The target is a thioredoxin-like protein from Hymenochaetales.

Target sequence: MFKSFLRSRPTVSIFHHPSSPQSDRALELLRSSLTAPYPPGEPNACPLEYDLEVVESSPPNPDQMQTIQSYLPKSQSLASAFVSAHPSAPSAAEQPQNPTELSDLAKKNLNAVKWPIVVDWMGGRASIGDVDGVKRMLDAIKSESGGTNC

Starting binder: DDREFRRLIRQIREAIRFLKEEEKDADRKTRRIAREFLRIFEDMLRFMERVERKFRNSKDRREIRRKDDRVFQRMKYLFYREVFELRRALNN

Structure prediction before any mutation:
């Protein structure tokens, strides 16, 4: 297997909303995974090695949304994945139909979409409004790196 | 920027090299997958090399940079998607 191609250093982006407690928890988890043993509480574990991009108060652009959508199950609609339960979110008749509409929706109304949006671009994983999903993403990054003890 | 642009070209070339090696010793199904993705990545590479030449030859670098930045971002996220699809196809 061509390991260097498949084992490029992961790049993880978090689209972070400072007013979201879940987004704060996810960001803290991501940062601590780079500076402290991961998983937490395992004394022989190493910090993870990946590049972290923090994008403040800005949704993924249409090209990013299209790629994130490709990582999600085919059965999952854009609306069910991204549109929040917030009262200001669009009604069923006004749901975004494509990545461009979704990105525009999120720009116009940050409360209309779920936060955080966390993406492992090389690994092909996305976690949307789901801190436990971020933990699973980090577990996958650890597993794919060969898991060396410190 | 130029560093990120060169990194993407290098990654596309590495994917092409990987697929050419996979094609040599593969069964029929894997060879077909490798050929399809080779076509995709070679098209991407030719496009990126064309953009690089335009940047080198242009006298108005400010306007070219804005247009090339947008195109570069689109190609980058398209490449990520195709790498994911390749991995999925090879694991079936």

Every structure and every effect on binding described here comes from computation, not experiment.

Suppose someone swaps Q11→A + F18→T + Y80→H into the starting binder. Would that be an upgrade for binding?

Result: No, a large predicted downgrade, with no reliable bound arrangement. Binder Q11 only grazes target S8, but F18 rests against target F2 and F5, and Y80 against target W121 and M122. Shrinking those aromatic side chains probably costs nonpolar contact, though the swaps cannot be judged separately.

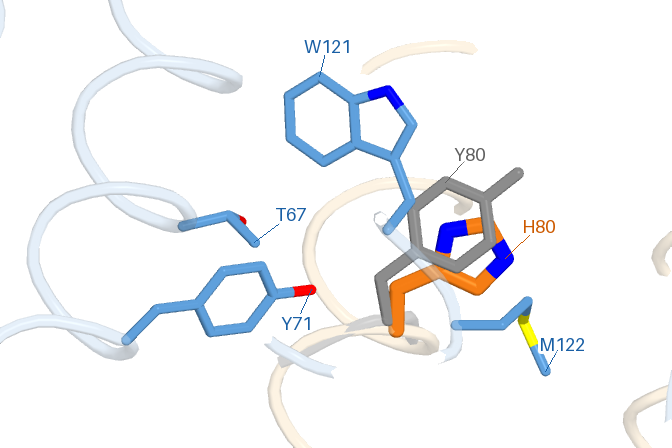
Y80→H laid onto the starting pose, with the old side chain gray, the new one orange, and target T67, Y71, W121 and M122 blue. Dashes in these pictures mark polar contacts in a single prediction; the discussion ignores those that don't recur across predictions.

Following F84→N, how does the candidate compare with the starting binder?

Result: It is predicted to bind better and becomes the incumbent. Phenylalanine lies against target S70, Y71 and G124; asparagine keeps the Y71 contact and hydrogen-bonds to the S70 backbone. Binder E14 also gains contact with target L6, and binder F79 and V83 with target M122, so the smaller residue may let the binder settle differently.

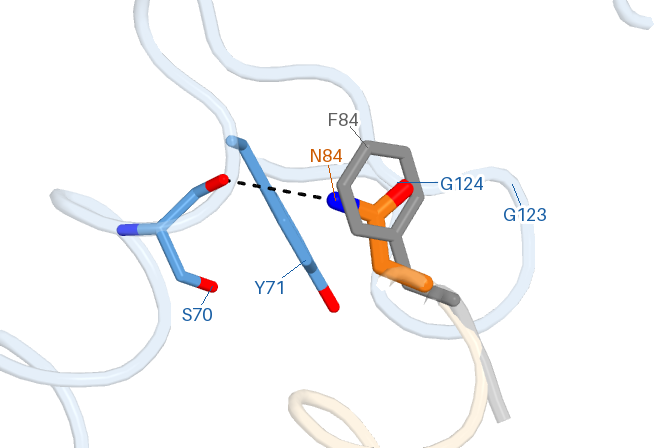
F84→N beside target S70, Y71, G123 and G124.

Might R74→L + F79→M + R87→K be expected to bind more poorly?

Result: Yes, much poorer binding is expected. Binder position 74 still touches target D63, but methionine at 79 scarcely reaches target M122. Lysine at 87 keeps arginine's hydrogen bond to the target M122 backbone while losing the one to G123, plausibly because it lacks the broad guanidinium group. Binder R7 also loses its hydrogen bonds to target R9 and T11.

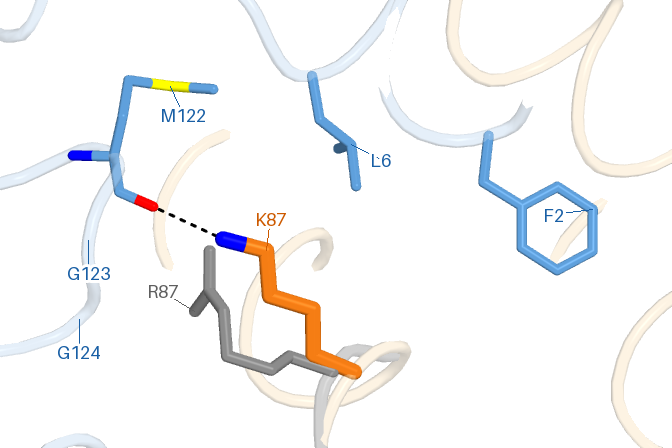
R87→K among target F2, L6, M122, G123 and G124.

Is the binder worse than the incumbent after Y77→F + Y80→I + E85→F?

Result: Yes, far worse in the prediction, which cannot place it confidently. Binder Y77 nestles against target D63, Q64 and W121, hydrogen-bonding to Q64, and phenylalanine lacks its hydroxyl. Isoleucine removes the ring that meets target W121 and M122. Either loss seems likelier to matter than changing E85, which has no stable contact.

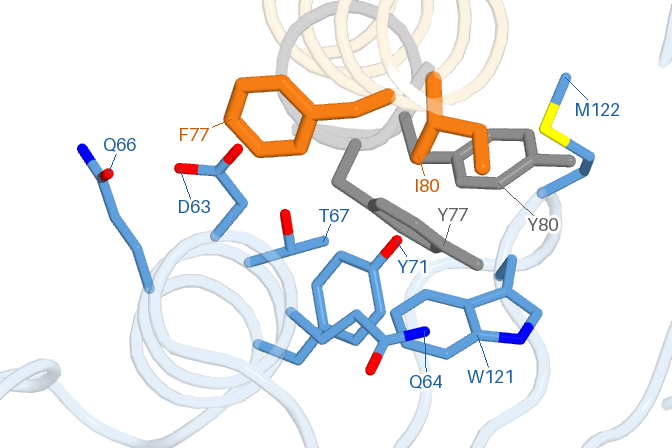
Y77→F + Y80→I near target D63, Q64, T67, Y71, W121 and M122.

Suppose we try F5→A + A15→V + E21→W. Is that an upgrade?

Result: Yes, a predicted upgrade, and all three swaps carry forward. The contacts explain little: binder positions 5 and 21 make no steady contact here, and position 15 trades contact with target F5 for a brush with L6. Elsewhere, binder V83 leaves target F5 and, along with binder L86, meets target F2.

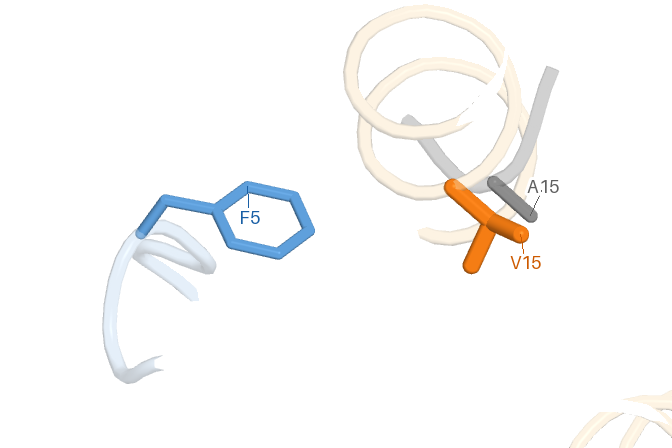
A15→V beside target F5.

Following E14→D + R88→H, how does binding compare with the incumbent's?

Result: It is computed to be comparable, so the incumbent stays. Like glutamate, aspartate at 14 hydrogen-bonds to target S8 and the backbone of R7 and S8, suggesting that either acid suits this loop. Histidine at 88 gives up a hydrogen bond to the target S70 backbone but also removes a positive charge near target K74.

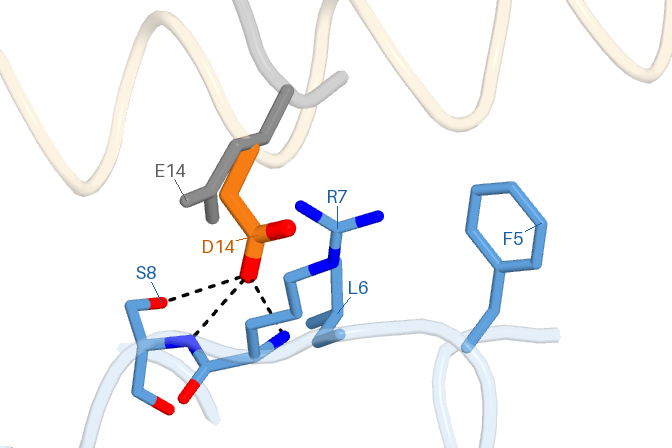
E14→D along target F5, L6, R7 and S8.

Might Y80→W + N91→L be expected to weaken binding?

Result: Yes, a steep drop is predicted, and the binder's placement becomes uncertain. Binder N91 has no lasting target contact, so suspicion falls on position 80. Tyrosine's fit against target W121 and M122 may depend on its particular shape, which even a larger aromatic fails to reproduce.

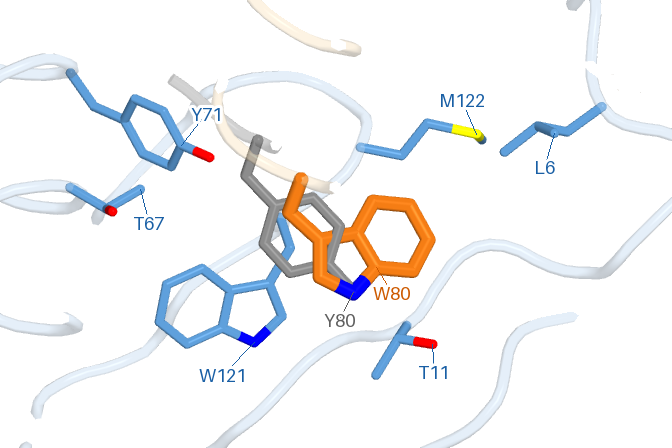
Y80→W among target L6, T11, T67, Y71, W121 and M122.

Is the binder worse after E14→K + N84→Q?

Result: Yes, it is modelled as much worse, without a dependable pose. Lysine replaces the hydrogen-bond acceptor at 14 with a positive charge beside target R7. Glutamine lengthens the side chain that touches target Y71. Either could be responsible.

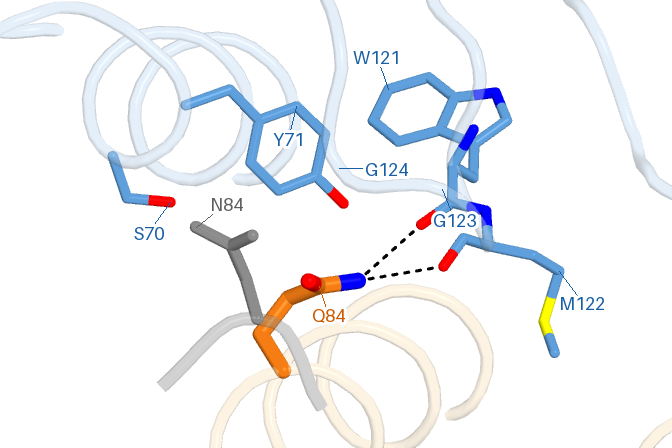
N84→Q near target S70, Y71, W121, M122, G123 and G124.

Suppose the swaps are F18→Y + N91→Q. Would binding improve?

Result: No, the prediction is more of a wash, and neither is kept. Tyrosine at 18 preserves the ring's contact with target F2 and F5, apparently with room for its hydroxyl. Binder position 91 remains uninvolved.

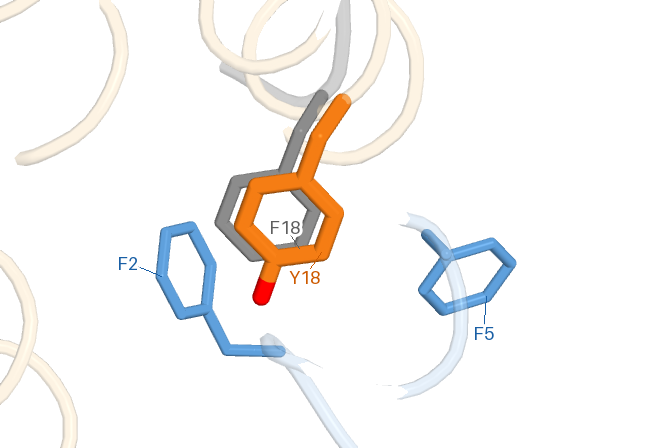
F18→Y against target F2 and F5.

Following E14→N + Y77→I + N91→D, how does the candidate fare?

Result: Its predicted binding falls far below the incumbent's, and no convincing complex emerges. Asparagine removes the negative charge facing the target's R7–S8 loop. Isoleucine removes the ring and hydroxyl that engage target Q64 and W121. These are likelier causes than position 91, but neither is isolated.

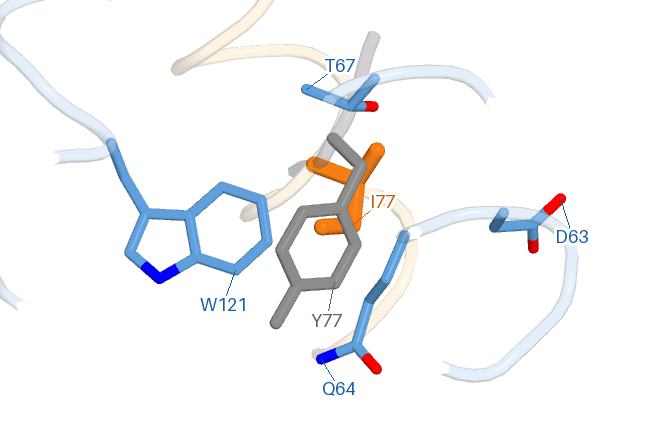
Y77→I beside target D63, Q64, T67 and W121.

Might R81→E alone be expected to bind more poorly?

Result: Yes, it should bind far more poorly. Binder R81 stretches across target Q66, T67 and S70 and hydrogen-bonds to T67, whereas glutamate manages only a hydrogen bond to Q66. The salt bridge from binder R74 to target D63 also disappears. Arginine's reach probably matters, and an acid near D63 may add repulsion.

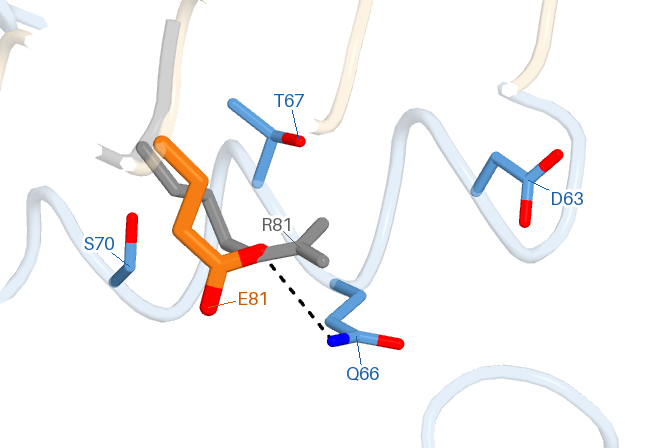
R81→E near target D63, Q66, T67 and S70.

Is the binder worse than the incumbent after F18→M + F79→L?

Result: Yes, it is predicted to bind worse. Methionine at 18 still touches target F2 and F5, but leucine at 79 loses hold of target M122. That lost contact may be the cost, although a flexible methionine could also fit less snugly than a ring.

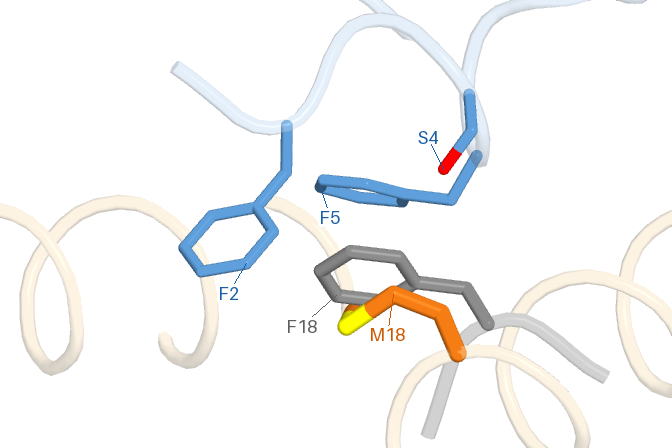
F18→M beside target F2, S4 and F5.

Suppose someone swaps in R17→D. Would that be an upgrade?

Result: No, predicted binding is about level, and the incumbent stands. Binder R17 sits near the like-charged target R7, so reversing its charge looks attractive. But aspartate forms no stable contact, and the repulsion it removes is presumably minor.

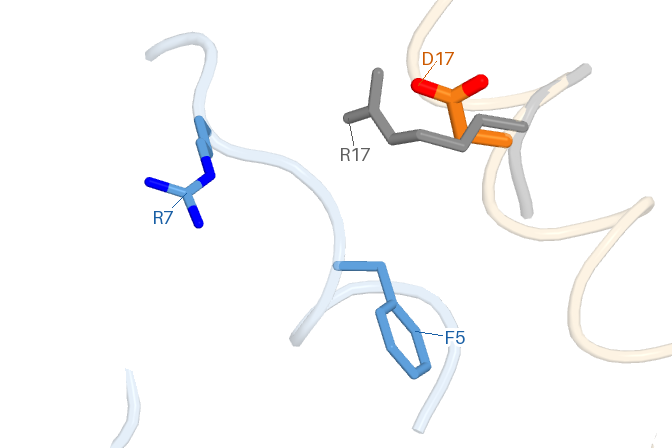
R17→D near target F5 and R7.

Following R7→N + Y80→K, how does binding compare?

Result: It is computed to be far worse, with no trustworthy pose. Binder R7 forms a salt bridge with target D51 and a hydrogen bond to target T11, and short, neutral asparagine cannot supply that bridge. Lysine meanwhile puts a charge where tyrosine covers the largely nonpolar target W121 and M122. Both changes could hurt.

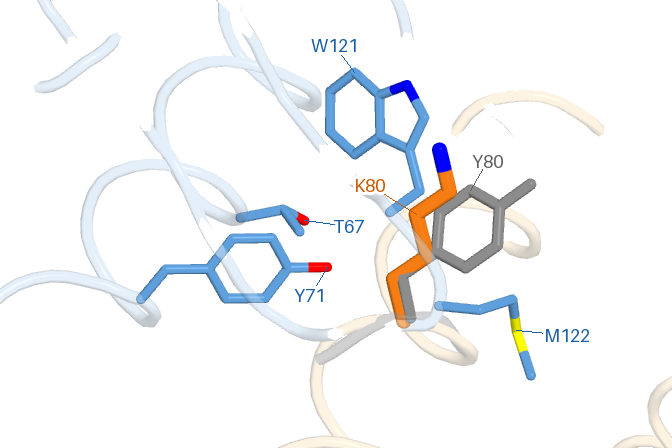
Y80→K laid onto the earlier design's pose, with target T67, Y71, W121 and M122.

Might Q11→L + L78→A be expected to bind more poorly?

Result: No, it should bind better, and it becomes the incumbent. Binder Q11 only skims target S8 and M122, while leucine sits firmly against both. Position 78 just brushes target T67 before and after. Better nonpolar contact with M122 is the likely gain, though leucine is not tested alone.

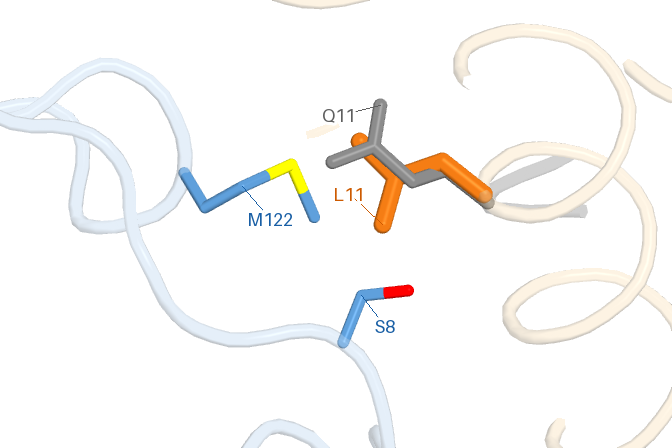
Q11→L beside target S8 and M122.

Is the binder worse after W21→I + F79→M + R81→Q?

Result: Yes, predicted binding is much worse. Binder W21 touches target F5 in this incumbent, and isoleucine does too. However, methionine at 79 loses target M122, and glutamine at 81 keeps only target S70, surrendering Q66 and T67. Both losses echo earlier candidates altered at these positions.

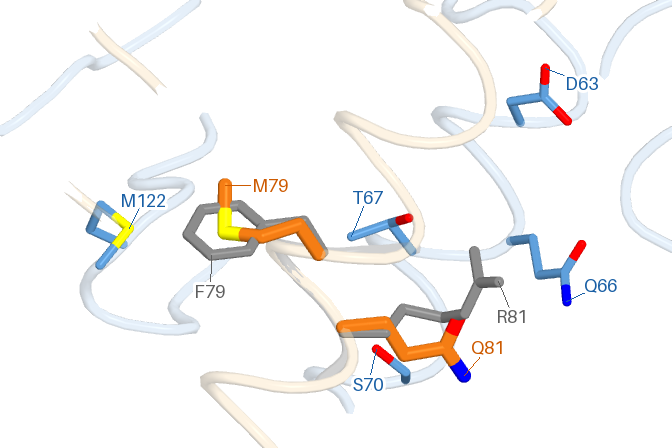
R81→Q + F79→M with target D63, Q66, T67, S70 and M122.

Suppose we make N84→F + R87→Q. Is that an upgrade?

Result: No, a predicted wash, so the incumbent stays. Phenylalanine at 84 regains target S70 and G124. Glutamine at 87 keeps the hydrogen bond to the target M122 backbone, loses G123 and touches target F2. Asparagine's earlier advantage may therefore depend on its neighbors, or these swaps may offset each other.

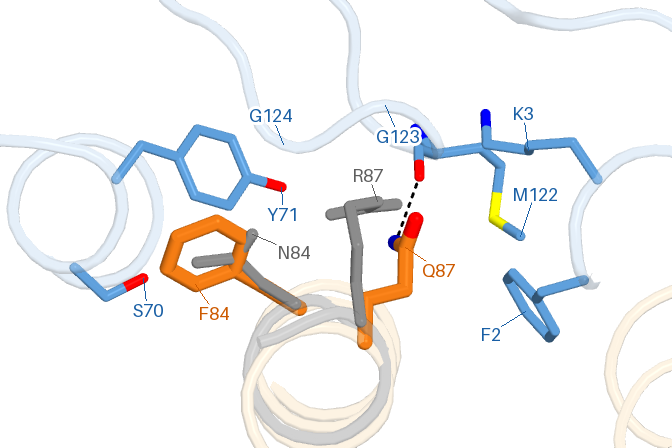
R87→Q + N84→F among target F2, S70, Y71, M122, G123 and G124.

The best design overall carries F5→A + Q11→L + A15→V + E21→W + L78→A + F84→N. It has a confidently modelled interface and is predicted to bind far better than the start.

Final binder: DDREARRLIRLIREVIRFLKWEEKDADRKTRRIAREFLRIFEDMLRFMERVERKFRNSKDRREIRRKDDRVFQRMKYAFYREVNELRRALNN

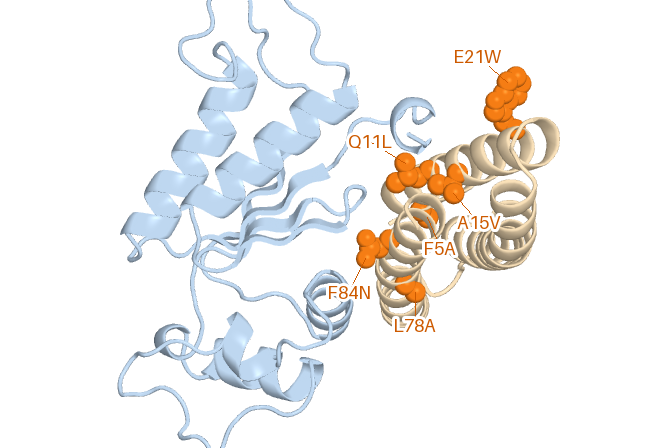
The final complex, with the target pale blue, the binder pale orange, and side chains that differ from the start as orange spheres.

What does this target want from a binder? The predictions favor nonpolar cover for target W121 and M122, from binder L11, Y77, F79, Y80 and V83, and an aromatic ring at binder 18 against target F2 and F5. Around these, they favor arginine at 81 along the target's Q66–S70 stretch, an acid at 14 for its R7–S8 loop, arginine at 7 for its D51, and a hydrogen-bond donor at 87 for its M122 backbone. Asparagine suits binder 84, though phenylalanine is comparable when paired with Q87.

The clearest thing to avoid is glutamate at binder 81. Every candidate replacing Y77, F79 or Y80 is also predicted to bind worse, although always with other swaps present. Binder positions 17, 88 and 91 appear more forgiving.